The target was coenzyme PQQ synthesis protein D (PqqD) from Fluviicoccus, possibly a single domain of it.

Target sequence: MTARERLATRDWFPDPAVLQRLAVSETGFIFDPVSGQSFSTGETGVAVLKLARNLAWLDEVIDCLTGEYDAPRGQIERDLQDFAARLKELIK

Starting nanobody, numbered sequentially along the chain: EVQLVESGGGLVQAGESLRLSCAASGSTSNIDYRGWYRQPPGKQREGVAAISRSDSTNYAESVKGRFAISKANAKNTVYLQMNSLRPEDTAVYYCKVVRHLEVYWGQGTQVTVSS

Predicted structure:
């Protein structure tokens, strides 16, 4: 078994189709036209949403973020998981 | 800006092999991931295989052991070797590149597998 299990993005995030329906502004305003829910996130959250709805595997998302942000990989992974969990709670 | 050109698609019989190629041009420095996605008839685009700049790979469960992704960095090209093809592999195959948190897609190449 490899040290990293090959987790799909949908193992943490809503399905790509659900993510694709979100209206995402560059200023961090997010609107789900199906649920009517809206919320705000920062610049990093916007980047995460764009990656998560386009990339099939969590390794891709995490690696892209470690390439662009100066933070330990473990912290990025934990923050990503927390973001995904909150997102699942907010949209159905 | 990244431009992607796929090649190698076509019509084959079940059990045969194909090799897809995707050449990247334009601003190709600092590519984090390259890969292949496919859109079967009437379905959403799904991930097939991806390879990182450090050669770490991911595969969809349905293609493990049959497909192999590889790259040639000097040529800015990613390959998908598709062996033991099945009719359910029929789809438009898209090349994908991730650079600077942006995802770029090719135009797609049709792969049709008849029984």

All structures and binding outcomes described here were predicted by computation, and none rests on an affinity measurement.

The first candidate, D32N/N58K/V103A, ranked lower than the starting design, which remained the incumbent. Originally, the binder's Asp32 in CDR1 lay near the like-charged target Glu68, its Asn58 in CDR2 rested on target Trp57, and its Val103 in CDR3 met target Asn54 and Leu55. The candidate could not be placed reliably on the target, so no one substitution could be blamed.

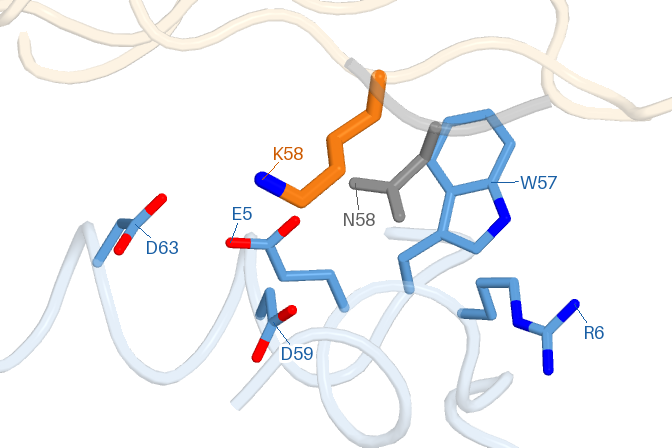
N58K near target Glu5, Arg6, Trp57, Asp59 and Asp63, with the old side chain in gray, the new one in orange and target residues in blue. Here and below, any dashes link polar atoms that lie close in one sampled model; the text counts only contacts that most of the models share.

Y33R/Y59N/H100Y came out behind in the prediction. It removed the binder's Tyr33, which lay across the target's helical Asp59, Glu60 and Asp63 and hydrogen-bonded to the last, and its His100, which hydrogen-bonded to target Glu68. Binder Tyr59 had only grazed target Trp57. Arginine might seem suited to so acidic a surface, but this combination yielded no dependable pose.

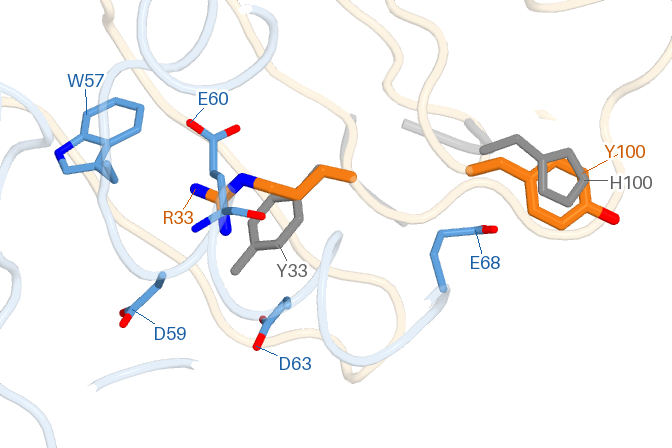
Y33R and H100Y, laid onto the earlier design's pose, with target Trp57, Asp59, Glu60, Asp63 and Glu68.

For S52N/T57D, both in CDR2, the predicted effect was negative. The binder's Ser52 had been at the fringe of target Asp63, and the backbone of its Thr57 had hydrogen-bonded to target Arg6. Added negative charge may have been unwelcome near the acidic helix, although the uncertain placement left this untested.

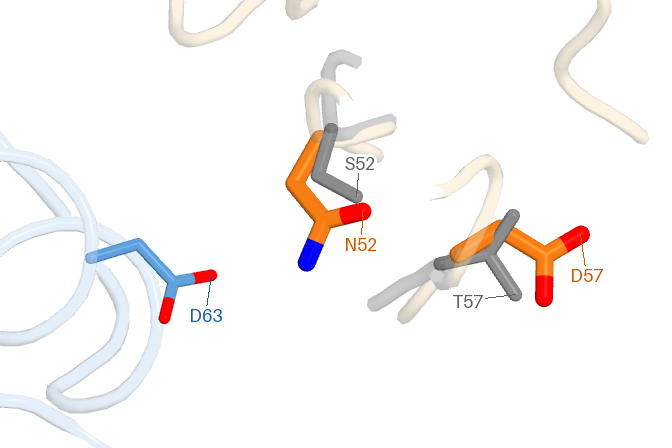
S52N and T57D, laid onto the earlier design's pose, with target Asp63.

N58K alone ranked about level with the incumbent. The lysine kept the contact with target Trp57 and added a salt bridge to target Asp59, while binder Ala50 lost touch with target Glu60. A new ion pair was thus not enough to improve predicted binding.

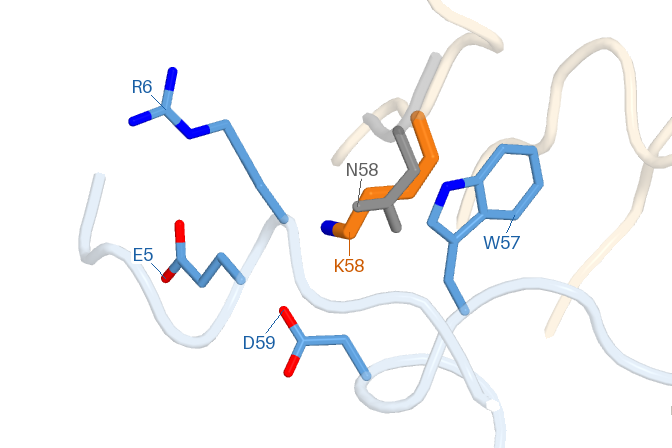
N58K with target Glu5, Arg6, Trp57 and Asp59.

Y33V/N58K/Y59A was far superior by the score and became the incumbent. Valine at binder position 33 gave up the tyrosine's hydrogen bond to target Asp63 and settled against Glu60 and Cys64. Binder Lys58 again met target Trp57 and Asp59, now also hydrogen-bonding to the backbone of Glu5, while binder Ala59 stayed peripheral. Elsewhere, the binder's Glu61 paired with target Arg6, its His100 leaned on target Glu68, and its Leu101 reached target Ala47. Since N58K alone had been neutral, removing one or both tyrosines probably allowed a better fit, perhaps in concert with the lysine.

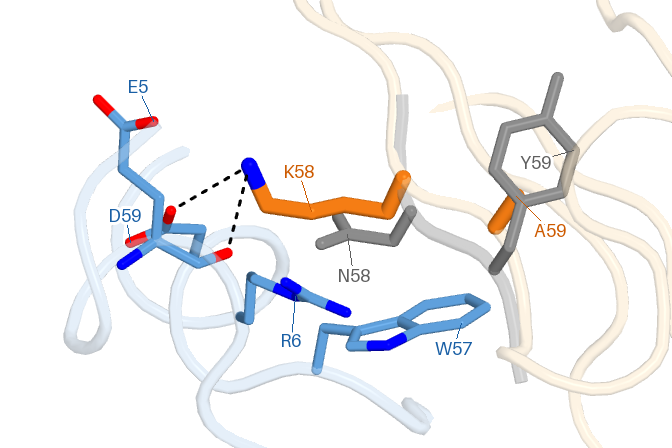
N58K and Y59A with target Glu5, Arg6, Trp57 and Asp59.

The CDR3 pair V98W/H100K fell far behind in the prediction and had no trustworthy pose. The binder's Val98 had fitted against target Leu55 and Cys64, where a tryptophan may simply have been too large. The simultaneous loss of the histidine that bonded to target Glu68 prevented a firm attribution.

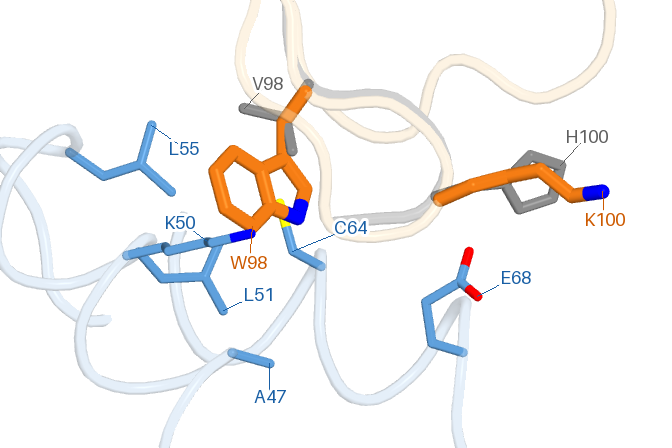
V98W and H100K with target Ala47, Lys50, Leu51, Leu55, Cys64 and Glu68.

V33I/S52N/K58S also ranked much lower. Serine was presumably too short to replace the lysine's links to target Glu5 and Asp59, and isoleucine added bulk where valine had met target Glu60 and Cys64. With no credible model of the complex, neither effect could be separated from that of the asparagine near target Asp63.

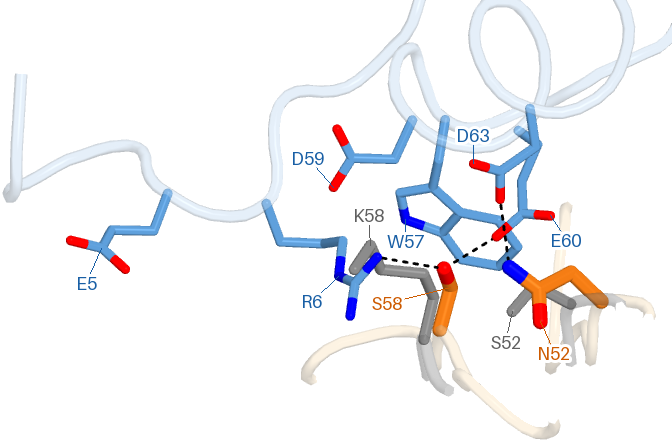
K58S and S52N with target Glu5, Arg6, Trp57, Asp59, Glu60 and Asp63.

L101F, in CDR3, left the score essentially unchanged and was not retained. The leucine had nestled among target Ala47, Cys64, Leu65, Glu68 and Tyr69, and phenylalanine occupied the same site, exchanging Cys64 for Leu51. This largely nonpolar patch appeared to accept either hydrophobic side chain.

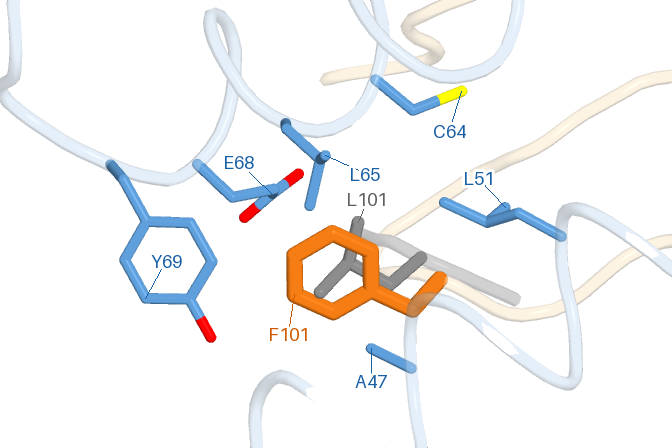
L101F with target Ala47, Leu51, Cys64, Leu65, Glu68 and Tyr69.

R53K/K58N/E102D was inferior by the score. Binder Asn58 kept target Trp57 and hydrogen-bonded to Arg6 and Asp59, but lacked the lysine's salt bridge and its bond to the Glu5 backbone. The shorter Asp102 lost the salt bridge that binder Glu102 had made with target Lys50, and binder Lys53 lost the arginine's faint contact with target Asp63, Thr66 and Gly67. Binder Glu61 also parted from target Arg6. Together, these lost ion pairs plausibly accounted for the decline.

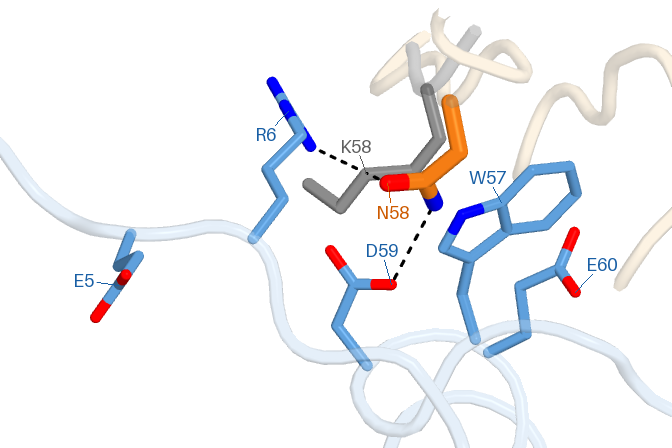
K58N with target Glu5, Arg6, Trp57, Asp59 and Glu60.

H100R came out ahead in the prediction and was carried forward. The arginine lay against target Glu68 without the histidine's hydrogen bond, and the salt bridge between binder Glu61 and target Arg6 was absent. These contacts did not explain the gain. A positive charge beside the glutamate may have helped, though lysine here had been part of a much poorer candidate.

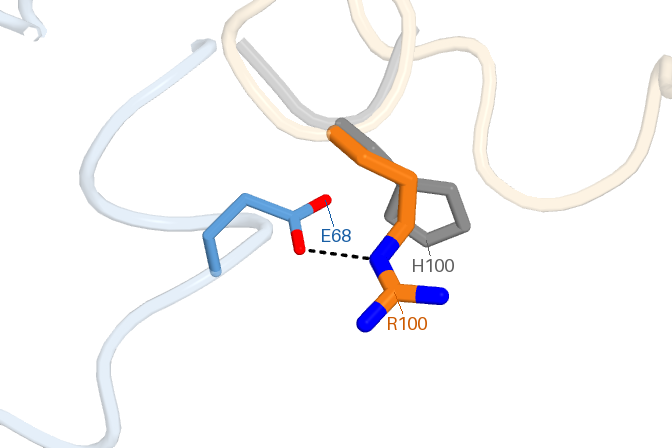
H100R with target Glu68.

With S52N/R53N, the predicted effect was positive, and the pair joined the incumbent. Binder Ser52 had by now come to rest against target Asp63, and asparagine added a hydrogen bond to it. Binder Asn53 made no lasting contact, where arginine had brushed target Gly67. The new bond was a plausible cause, but S52N was never tested alone and had appeared earlier in poorer candidates, so any benefit depended on context.

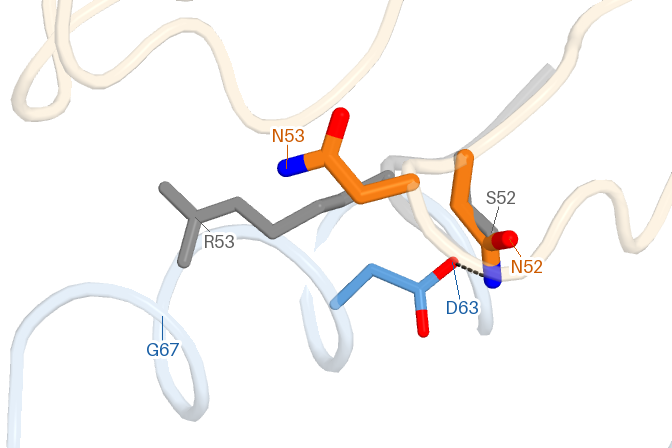
S52N and R53N with target Asp63 and Gly67.

V103N made no appreciable difference to the ranking and was set aside. The asparagine kept the valine's contact with target Asn54 and hydrogen-bonded to the backbone of target Lys50, and binder Val98 reached target Leu51. However, binder Lys96 lost target Leu55 and its salt bridge to Glu60, and binder Glu102 lost its salt bridge to target Lys50. Gains and losses seemingly cancelled.

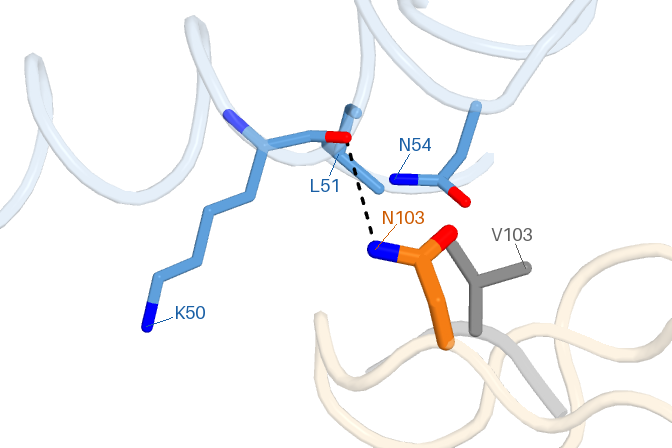
V103N with target Lys50, Leu51 and Asn54.

V98D/V103H ranked far lower, and its position on the target was unresolved. Aspartate would have put a charge against the nonpolar target Leu55 and Cys64, close to an acidic helix. That was a likely penalty, although the larger histidine beside target Asn54 may have contributed.

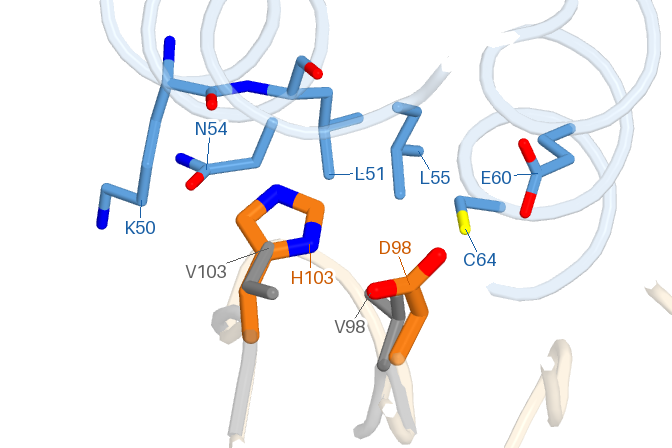
V98D and V103H, laid onto the earlier design's pose, with target Lys50, Leu51, Asn54, Leu55, Glu60 and Cys64.

V33T tied roughly with the incumbent, so valine stayed. Threonine, similar in size and branching, preserved the contact with target Cys64 and met Glu60 through a hydrogen bond. Compactness therefore seemed to matter more here than polarity.

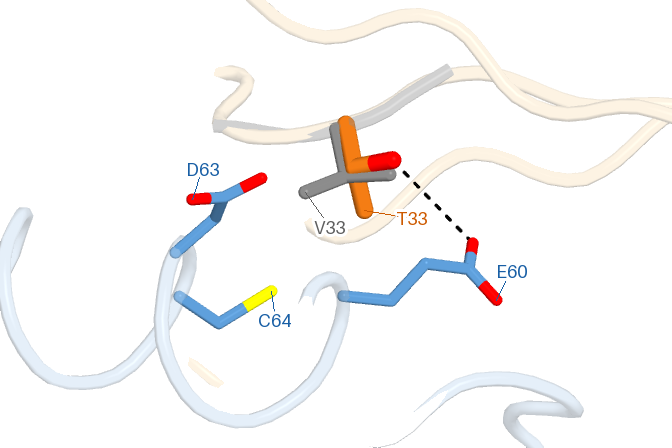
V33T with target Glu60, Asp63 and Cys64.

V33W/A59Y/R100H came out behind in the prediction. Like the original tyrosine, the tryptophan spread over target Asp59, Glu60 and Asp63, hydrogen-bonding to Asp63 and leaving Cys64. Binder Asp32 shifted from target Cys64 and Glu68 toward the equally acidic Asp63, and binder Ala50 lost target Glu60. The restored Tyr59 only skimmed target Trp57, while His100 regained its bond to target Glu68. Bulk at position 33 may have disturbed the fit, but reversing the favorable H100R could also explain the result.

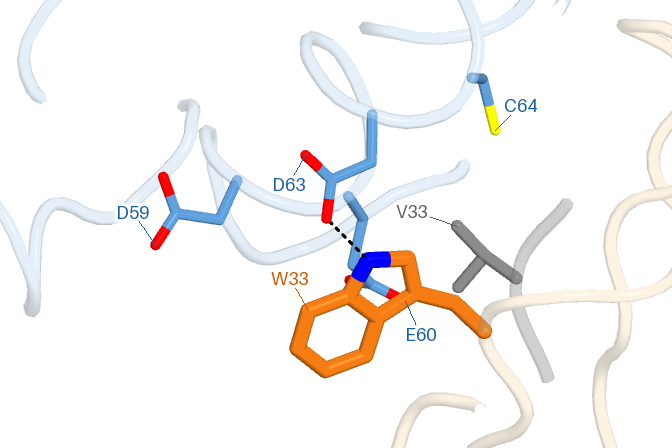
V33W with target Asp59, Glu60, Asp63 and Cys64.

K96A, in CDR3, was superior by the score and became the incumbent. The lysine had touched target Leu55 and formed a salt bridge with Glu60, whereas alanine made no persistent contact. The binder's framework Tyr37 also lost a hydrogen bond to the backbone of target Asn54, but its Val98 gained target Leu51. Removing a long, charged side chain may have let the nonpolar surfaces close together, an inference that the contacts only partly supported.

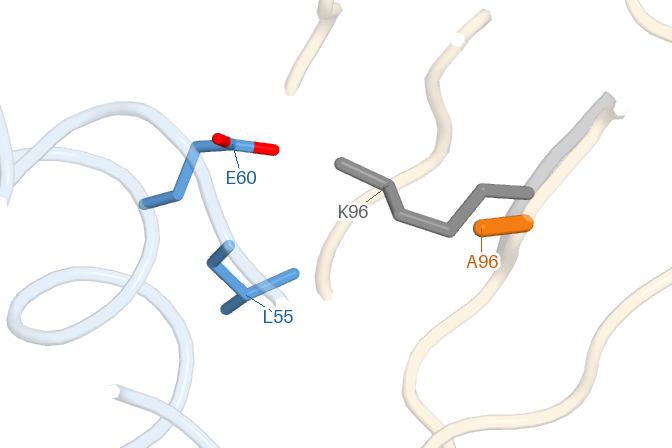
K96A with target Leu55 and Glu60.

The predicted effect of N52D was strongly negative, and no reliable pose remained. The substitution barely altered shape, but replaced an amide that hydrogen-bonded to target Asp63 with a carboxylate. Loss of the donor and repulsion between the two aspartates offered the simplest explanation.

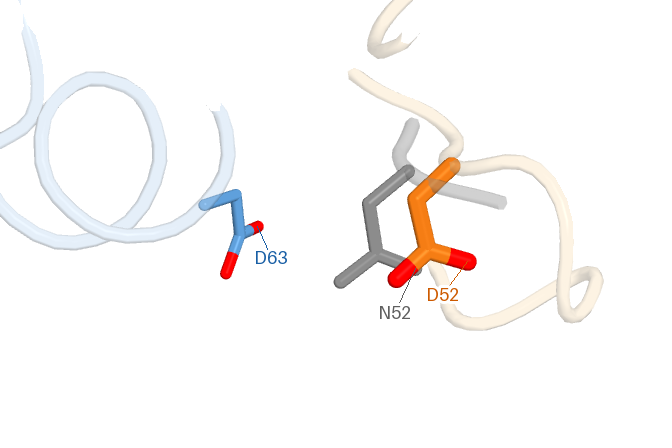
N52D with target Asp63.

N52H/L101H was markedly inferior by the score. Binder His52 still touched target Asp63 but no longer hydrogen-bonded to it. Binder His101 traded target Leu65 for Leu51 and formed hydrogen bonds to Glu68 and the Cys64 backbone. Binder Glu102 lay against target Lys50, while binder Val98 lost target Leu51 and binder Asp32 and Arg100 drew away from target Glu68. A polar ring may have suited the hydrophobic patch less well than leucine or phenylalanine, though the two substitutions were not separated.

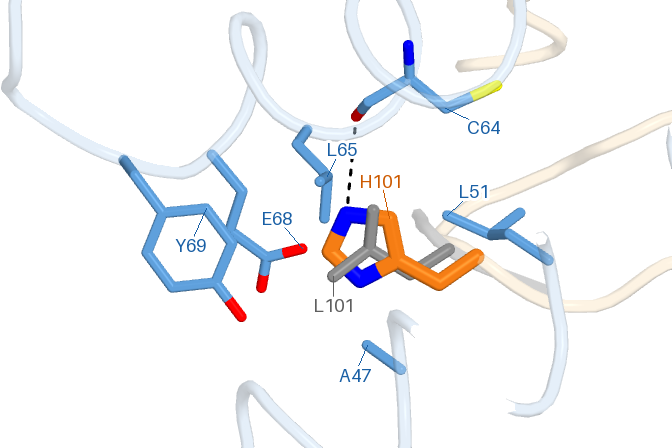
L101H with target Ala47, Leu51, Cys64, Leu65, Glu68 and Tyr69.

The best design overall carried Y33V/S52N/R53N/N58K/Y59A/K96A/H100R. It ranked far higher than the starting nanobody, and its interface was predicted with confidence.

Final sequence: EVQLVESGGGLVQAGESLRLSCAASGSTSNIDVRGWYRQPPGKQREGVAAINNSDSTKAAESVKGRFAISKANAKNTVYLQMNSLRPEDTAVYYCAVVRRLEVYWGQGTQVTVSS

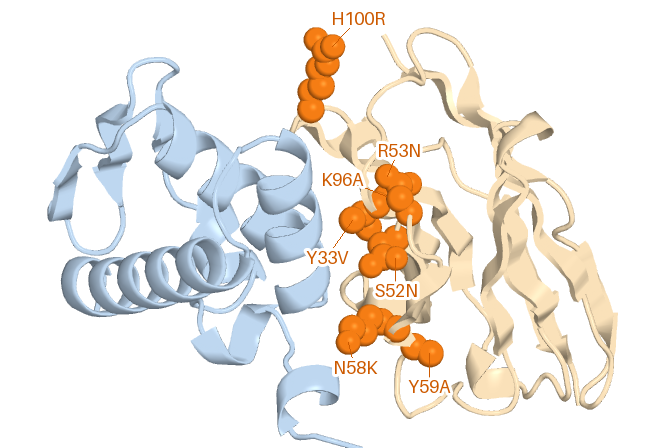
The whole final complex, with the target in pale blue, the binder in pale orange and side chains that differ from the start as orange spheres.

Taken together, the predictions favored a binder with a hydrophobic CDR3 contact surrounded by well-matched polar groups. Binder Val98 covered target Leu51, Leu55 and Cys64, while leucine or phenylalanine at 101 suited the patch around target Ala47, Leu65 and Tyr69. Along the acidic helix, the preferred binder residues were a compact valine or threonine at 33, a neutral hydrogen-bond donor at 52 facing target Asp63, and arginine at 100 beside target Glu68. Lysine at 58 reached target Glu5, Trp57 and Asp59, though it brought a gain only together with smaller residues at 33 and 59. Alanine was preferred to lysine at 96.

Unaltered binder residues completed the final interface. Tyr37 bonded to target Ala56 and Glu60, and Ala50 rested on target Trp57 and Glu60. Arg45, Val103 and Trp105 surrounded target Asn54, while Glu61 and Glu102 paired with target Arg6 and Lys50, respectively.

The clearest thing to avoid in the predictions was negative charge at binder position 52. Evidence from combined substitutions also argued against bulk at 33, bulk or charge at 98, histidine at 52 or 101, and shorter side chains at 58 and 102. Extra hydrogen bonds and salt bridges did not in themselves improve predicted binding, which appeared to depend more on each side chain fitting its site in size and charge.